# Mutating a nanobody against an archaeal Mrr domain protein

The starting design is a nanobody modelled with its CDR3 loop lying along a strand of the target and reaching the neighboring helices, while CDR1 and CDR2 touch nearby. The target is a restriction endonuclease type IV Mrr domain-containing protein from a Thermoprotei archaeon, possibly just one domain of it. Every structure and outcome here is computed, and none is measured.

Target sequence: MRDPANVSCGSELEEARDAVRRLLEGEGFKVELGGAVKGESGHEYKFDVVAWKKGRRICLDFAGPEKGTLLLAMAKALDVRDSDFLLLVRHAPSKLVEMLKGCKSFKAIPYEKLSDLLENLKSYLRSG

Starting design: QVQLVESGGGSVQAGGSLRLSCAASGSTSNSQQYGWFRQAPGKEREGVAALLKIGRVTYYADSVKGRFTVSLDNAKNTVYLQMNSLKPEDTALYYCAADRVISFGEINPRDFAYWGQGTQVTVSA

Predicted starting complex, target first:
């Protein structure tokens, strides 16, 4: 059991979103938390993080192991086609990865600790 | 820098076996996916096999299914390609590749940021 000092201010997700924002800003991206992006269908989709830098837009969502989250990610990725879509999966079980096998619509970074996520995301940003 | 080093290439008669090794270090030692690619003279580089670290999920080109096996020794940060029942058409320069993010599609070179220098495999009739 975690000991968050018995306060319910902020979440691990909110902390992770802020850390990802700071990393992206440090790499030169403009960032919007909870940003909306209009798909080709005309529908707007919210992402945990939307970042852009001349010629490149990256949409990032945090996901748990739930199948519904993955189905939504697939729907977003099919409709929002002018962006890189990166799914950040905490505690990803192996069966979840097998369920996504063959999906070309997005990439993923599995992680356990926030520091591991940030290290891999930084590498991704600099390799692209 | 890129820190992938292939080894295990060589010459073998058709029907034989070879095991390629790819040691990952530095910025590639925590990669989430690995791939093997090959390029024969006068041909485009093609995907051979890939492995997603989490779950050990594997992909293979149709031309090598049932004959080649990709595997990972996580403790050594080393990826292997076991090649059995080798054919002359398997002759190529074989490359190891890696990336820190997972791609769920086919074995596509654009999904790998890190590349080794290659090891030659020659299969004689």
């Amino acid at each position: 059991m975690r000991d968050p000092a018995n306060v319910s201010c902020g979440s691990e997700l909110e902390e992770a979103r802020d850390a990802v924002r700071r990393l992206l800003e440090g790499e030169g991206f403009k960032v919007e938390l909870g940003g909306a992006v209009k798909g080709e269908s005309g529908h707007e989709y919210k992402f945990d993080v939307v970042a852009w830098k001349k010629g490149r837009r990256i949409c990032l969502d945090f996901a748990g192991p739930e199948k519904g989250t993955l189905l939504l990610a697939m729907a977003k990725a099919l409709d929002v086609r002018d962006s890189d879509f990166l799914l950040l999966v905490r505690h990803a079980p192996s069966k979840l990865v097998e369920m996504l096998k063959g999906c070309k619509s997005f990439k993923a970074i599995p992680y356990e600790k926030l520091s591991d996520l940030l290290e891999n995301l930084k590498s991704y940003l600099r390799s692209g | 820098q890129v820190q992938l080093v292939e080894s295990g290439g060589g010459s073998v008669q058709a029907g034989g076996s070879l095991r390629l090794s790819c040691a990952a270090s530095g910025s590639t030692s925590n990669s989430q996916q690995y791939g093997w690619f090959r390029q024969a003279p006068g041909k485009e580089r093609e995907g051979v096999a890939a492995l997603l670290k989490i779950g050990r999920v594997t992909y293979y080109a149709d031309s090598v299914k049932g004959r080649f096996t990709v595997s990972l020794d996580n403790a050594k940060n080393t990826v292997y390609l076991q090649m059995n029942s080798l054919k002359p058409e398997d002759t190529a320069l074989y490359y190891c590749a890696a990336d820190r993010v997972i791609s769920f599609g086919e074995i596509n070179p654009r999904d790998f940021a890190y590349w080794g220098q290659g090891t030659q495999v020659t299969v004689s009739a």

Numbering is sequential along each chain and follows no antibody scheme. In CDR3, Ile102 makes a backbone hydrogen bond with target Ala108, flanked by the binder's Val101 and Phe104. Binder Arg100 and Asp111 form salt bridges with target Glu119 and Lys107, respectively. CDR2 rests around target Val97, and CDR1 meets target Pro110.

## Step 1

What does p.Val101Gln do in CDR3?

It brings a predicted loss against the starting design. Valine nestles against target Lys107, Ile109 and Tyr124, whereas the glutamine variant cannot be placed reliably. A longer, polar side chain probably suits this largely hydrophobic patch less well.

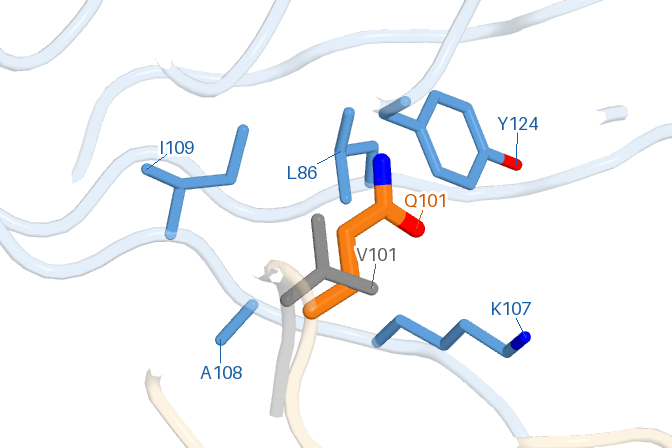
The p.Val101Gln variant is overlaid on the earlier pose near target Lys107, Ile109 and Tyr124, with the old side chain gray, the new one orange and target residues blue. Dashes in these pictures mark polar contacts in a single prediction; the text goes by what most predictions agree on, which may be fewer bonds.

## Step 2

How does p.Phe104Gln, also in CDR3, fare?

It underperforms in silico. The phenyl ring lies among target Val97, Leu100, Cys103, Phe106, Lys107 and Ala108, and with glutamine no dependable binding arrangement emerges. An amide is presumably a poor substitute in this mostly nonpolar pocket.

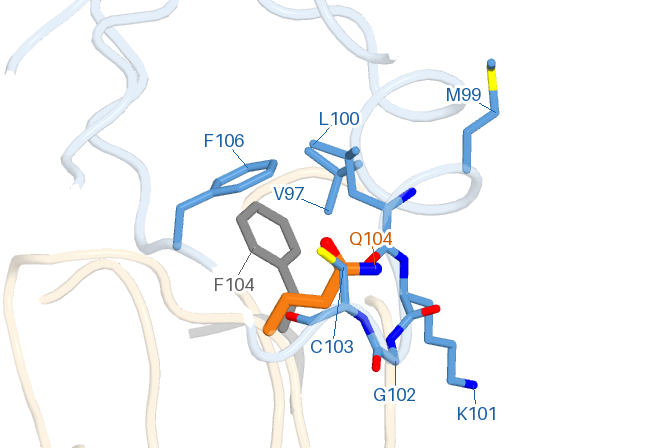
The p.Phe104Gln variant is overlaid on the earlier pose near target Val97, Leu100 and Phe106.

## Step 3

What about a smaller side chain there, with p.Phe104Ser?

This mutation is expected to hurt. The binder's placement is again uncertain, and serine would probably leave most of the ring's pocket empty.

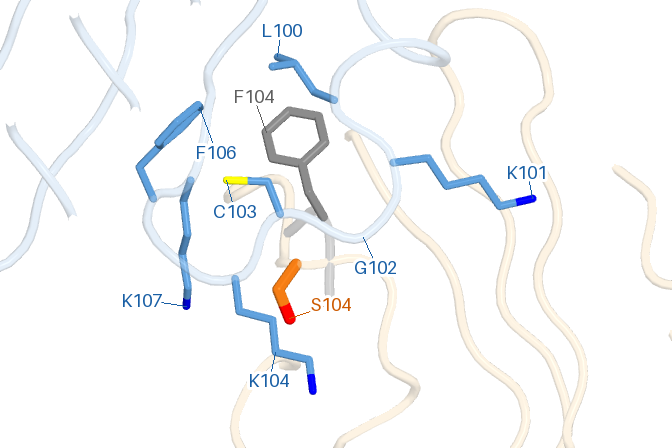
The p.Phe104Ser variant is overlaid on the earlier pose near target Leu100, Cys103 and Phe106.

## Step 4

What follows from the CDR3 pair p.Arg100His/p.Phe104Val?

The pair is computed to be unfavorable, so the starting design stays. Arg100 forms a salt bridge with target Glu119 and a hydrogen bond with Asn120. The variant cannot be positioned with confidence. Shorter, mostly neutral histidine may miss those partners, and valine may underfill the pocket, but the effects cannot be separated.

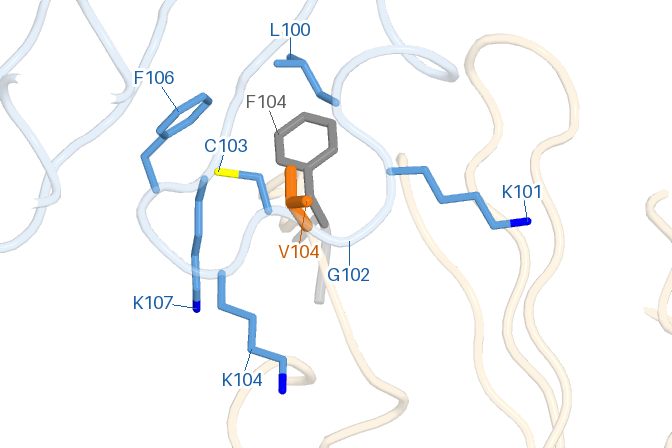
The p.Phe104Val mutation is overlaid on the earlier pose near target Leu100, Cys103 and Phe106.

## Step 5

How does the design respond to p.Gly105Asp in CDR3?

The result is a large predicted gain, making this the best design so far. Glycine only grazes target Gly102 and Cys103, while aspartate rests against Lys104 in the same target loop. Their opposite charges may contribute, although no salt bridge is seen.

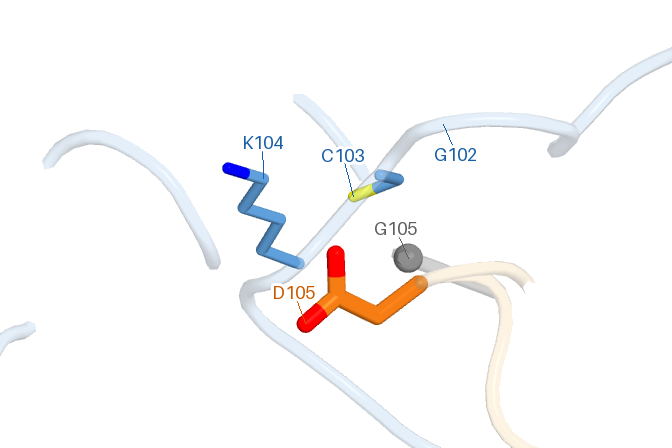
The p.Gly105Asp mutation is shown with target Gly102, Cys103 and Lys104.

## Step 6

What does a larger ring in CDR2, p.Tyr59Trp, do?

It is expected to reduce affinity sharply and is dropped. In the best design so far, tyrosine brushes target Val97 and Lys101. Tryptophan keeps no lasting contact, though binder Arg100 gains a hydrogen bond to target Ser123. The bulkier ring may fit poorly, but these small contact changes hardly explain the size of the loss.

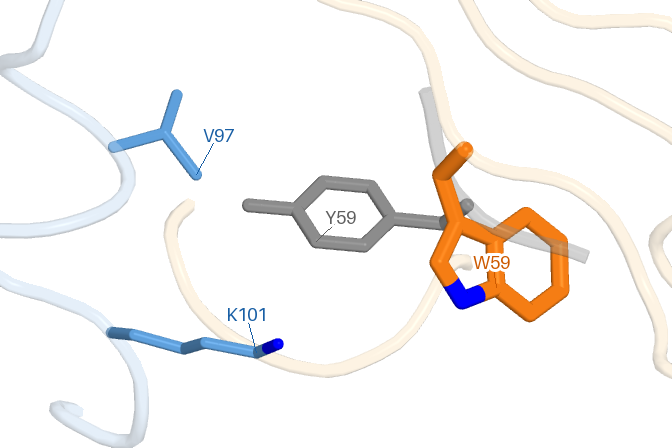
The p.Tyr59Trp mutation is shown with target Val97 and Lys101.

## Step 7

How does p.Arg100Met/p.Phe104Tyr compare?

This CDR3 pair underperforms badly in silico. Methionine loses the salt bridge to target Glu119, though its backbone bonds to Asn120. Tyrosine retains only Val97 and Phe106 from the target pocket, perhaps because its hydroxyl is hard to bury. The binder shifts, and its Asp105, Asp111 and Tyr114 lose their contacts with target Lys104, Lys107 and Ser123. Neither mutation can be blamed alone.

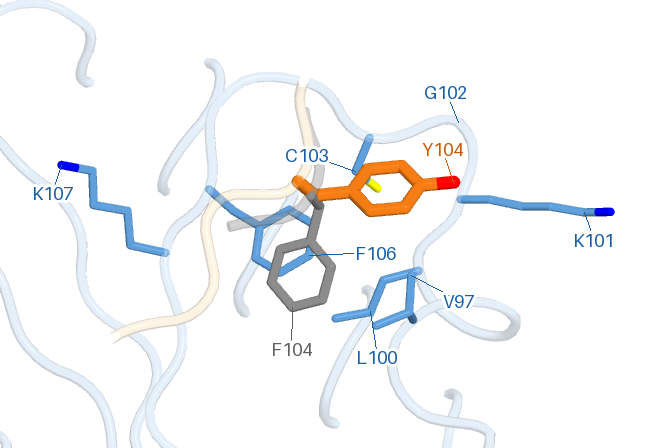
The p.Phe104Tyr mutation is shown with target Val97, Leu100 and Phe106.

## Step 8

What happens in CDR1 with p.Gln32Lys?

A large predicted loss follows. Glutamine leans on target Pro110, whereas the lysine variant has no trustworthy placement. A long, charged side chain may be hard to accommodate beside the proline ring.

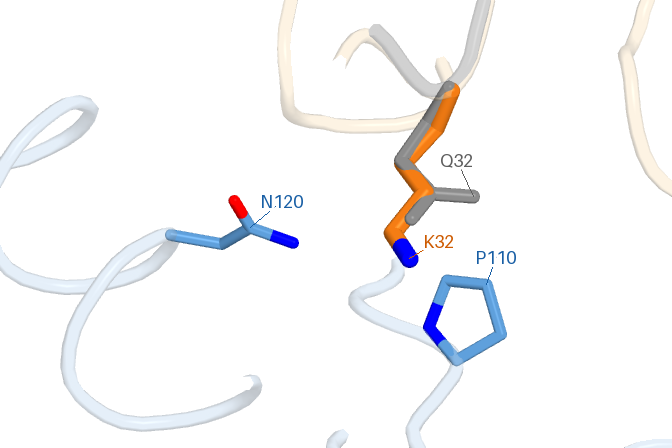
The p.Gln32Lys variant is overlaid on the earlier pose near target Pro110 and Asn120.

## Step 9

And what of p.Gln32Asn at the same position?

It is expected to help, and joins Asp105 in the best design so far. Asparagine touches target Pro110 just as glutamine does. The shorter amide may fit more comfortably, but the contacts do not reveal why it is favored.

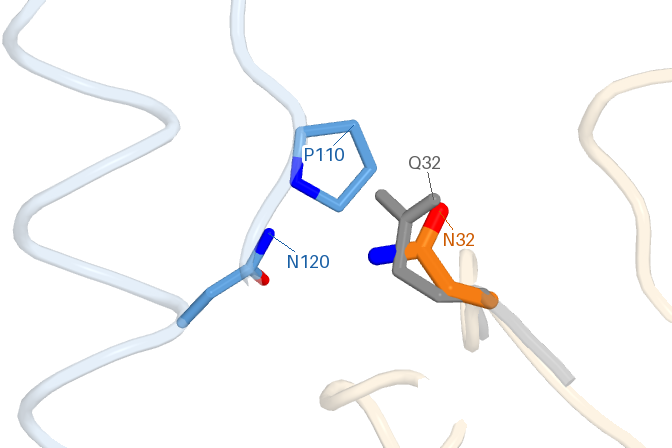
The p.Gln32Asn mutation is shown with target Pro110 and Asn120.

## Step 10

What comes of p.Ile54Leu/p.Ala113Val, in CDR2 and CDR3?

The prediction is essentially unchanged, and neither mutation is kept. Leucine retains isoleucine's contacts with target Ala92 and Leu96 and adds Pro93, Ser94 and Val97. Valine settles against target Ser127, which alanine scarcely reaches. Broader contact need not mean a better design, though opposing effects could be cancelling here.

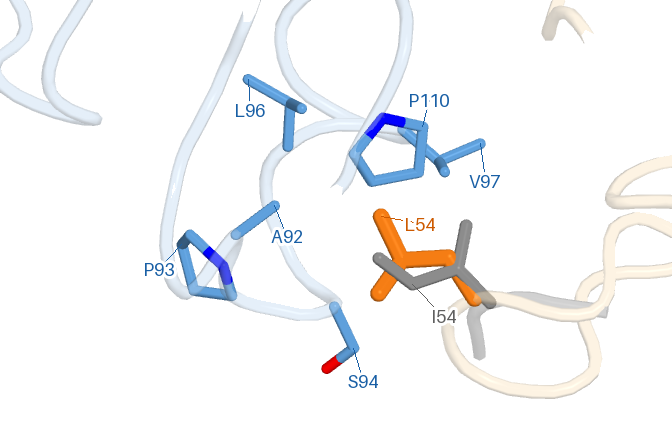
The p.Ile54Leu mutation is shown with target Ala92, Pro93, Ser94, Leu96 and Val97.

## Step 11

How does CDR3 take p.Phe104Arg/p.Tyr114Asn?

The combination is computed to be strongly unfavorable. Beforehand, Phe104 fills its pocket and bonds through its backbone to target Gly102, while Tyr114 hydrogen-bonds to target Ser123. Afterward, no credible complex emerges. Putting a charge in the pocket is a plausible cause, but this step does not isolate it.

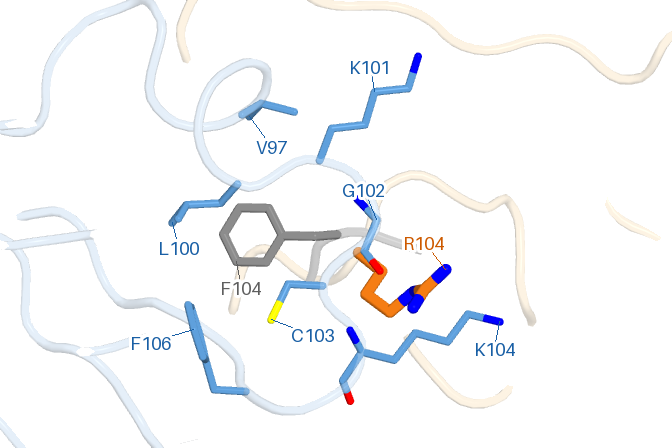
The p.Phe104Arg mutation is overlaid on the earlier pose near target Val97, Leu100 and Phe106.

## Step 12

What is the effect of p.Ala113Asp, near the end of CDR3?

It is expected to hurt considerably. Where alanine only skims target Ser127, aspartate presses against it and adds a hydrogen bond, so the contacts do not explain the loss. Stripping water from the carboxylate may cost more than that bond repays.

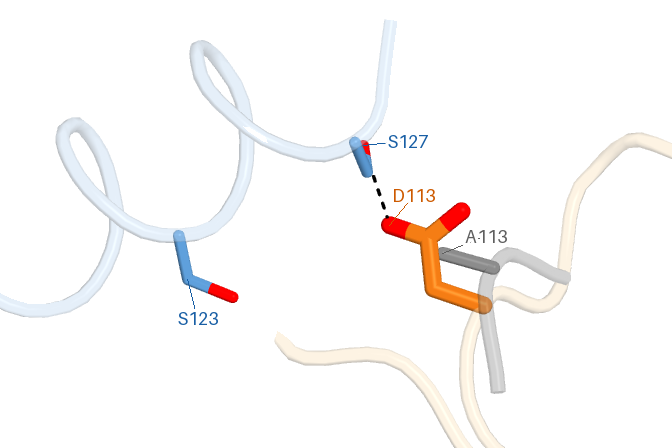
The p.Ala113Asp mutation is shown with target Ser123 and Ser127.

## Step 13

How does a nonpolar residue in CDR1, p.Asn32Leu, perform?

It underperforms by a wide margin in silico. Leucine preserves asparagine's contact with target Pro110, which binder Ile54 now touches too. The contacts offer no explanation, but the variants tried at position 32 suggest a preference for a compact, neutral, polar side chain.

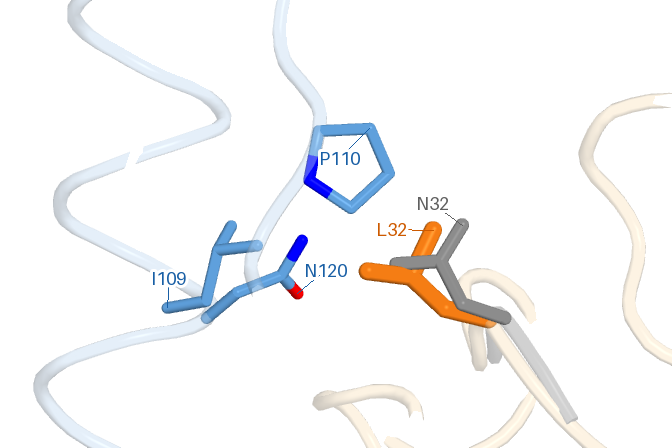
The p.Asn32Leu mutation is shown with target Ile109, Pro110 and Asn120.

## Step 14

What does p.Tyr114Ser do in CDR3?

It is computed to be about neutral, and tyrosine stays. Serine gives up the hydrogen bond to target Ser123 and finds no stable replacement, so that bond appears dispensable. This points toward Arg104 as the problem in step 11, although asparagine at 114 could behave differently from serine.

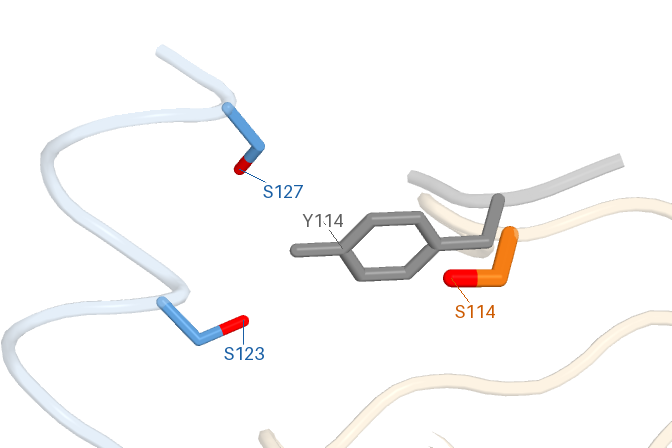
The p.Tyr114Ser mutation is shown with target Ser123 and Ser127.

## Step 15

How does p.Leu52Ile/p.Asp105Gly, spanning CDR2 and CDR3, fare?

It outperforms the best design so far in silico, and both mutations are kept. Isoleucine, like leucine, lies against target Val97. The restored glycine trades aspartate's contact with target Lys104 for a backbone-to-backbone hydrogen bond with Lys101.

Elsewhere, binder Ile54 gains contact with target Val97 and Pro110, and binder Val57 with target Glu98. Binder Arg100 no longer touches target Ser123, and Phe104 loses its bond to target Gly102 and its contact with Lys107. Neither mutation can take sole credit. Since aspartate is favored in step 5, the preference at 105 may depend on the surrounding sequence.

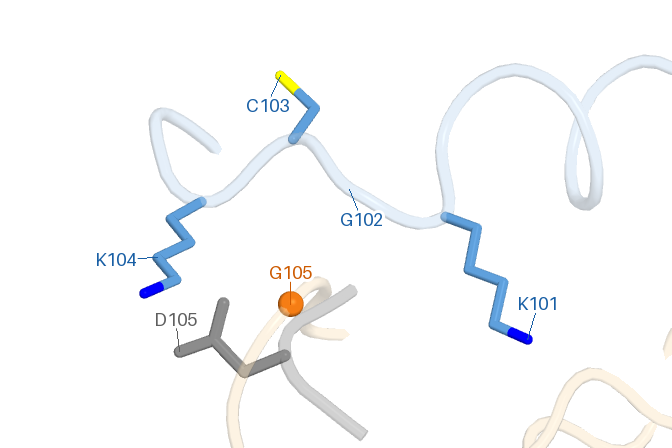
The p.Asp105Gly mutation is shown with target Lys101, Gly102, Cys103 and Lys104.

## What the predictions favor

The best design overall comes from step 15. It differs from the start only by p.Gln32Asn/p.Leu52Ile, yet shows a large predicted gain, and its interface is modelled with confidence.

Final design: QVQLVESGGGSVQAGGSLRLSCAASGSTSNSNQYGWFRQAPGKEREGVAALIKIGRVTYYADSVKGRFTVSLDNAKNTVYLQMNSLKPEDTALYYCAADRVISFGEINPRDFAYWGQGTQVTVSA

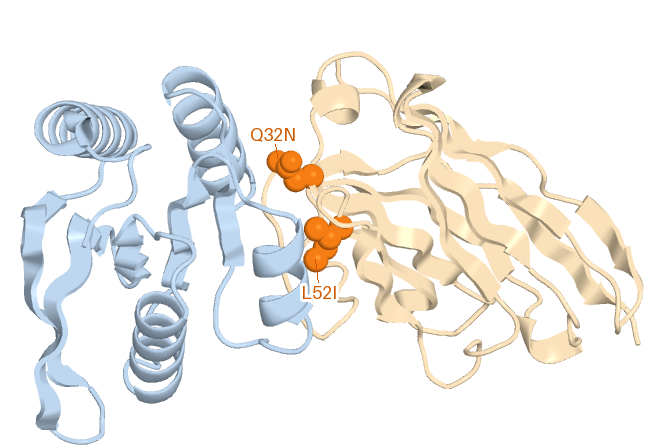
The whole final complex shows the target in pale blue, the binder in pale orange and side chains that differ from the start as orange spheres.

The predictions favor a hydrophobic CDR3 core: compact Val101 against target Ile109 and Tyr124, Ile102 paired with the backbone of target Ala108, and the unmodified ring of Phe104 beside target Leu100 and Phe106. Around it, Arg100 and Asp111 complement the charges of target Glu119 and Lys107, though neither is tested alone.

They also favor a short, neutral amide at binder position 32 beside target Pro110, and aliphatic residues at 52 and 54 against target Val97. Position 105 can take aspartate or glycine, apparently depending on context, and 114 tolerates serine.

The changes they suggest avoiding in the binder are polar replacements at 101 or 104, lysine or leucine at 32, tryptophan at 59 and aspartate at 113.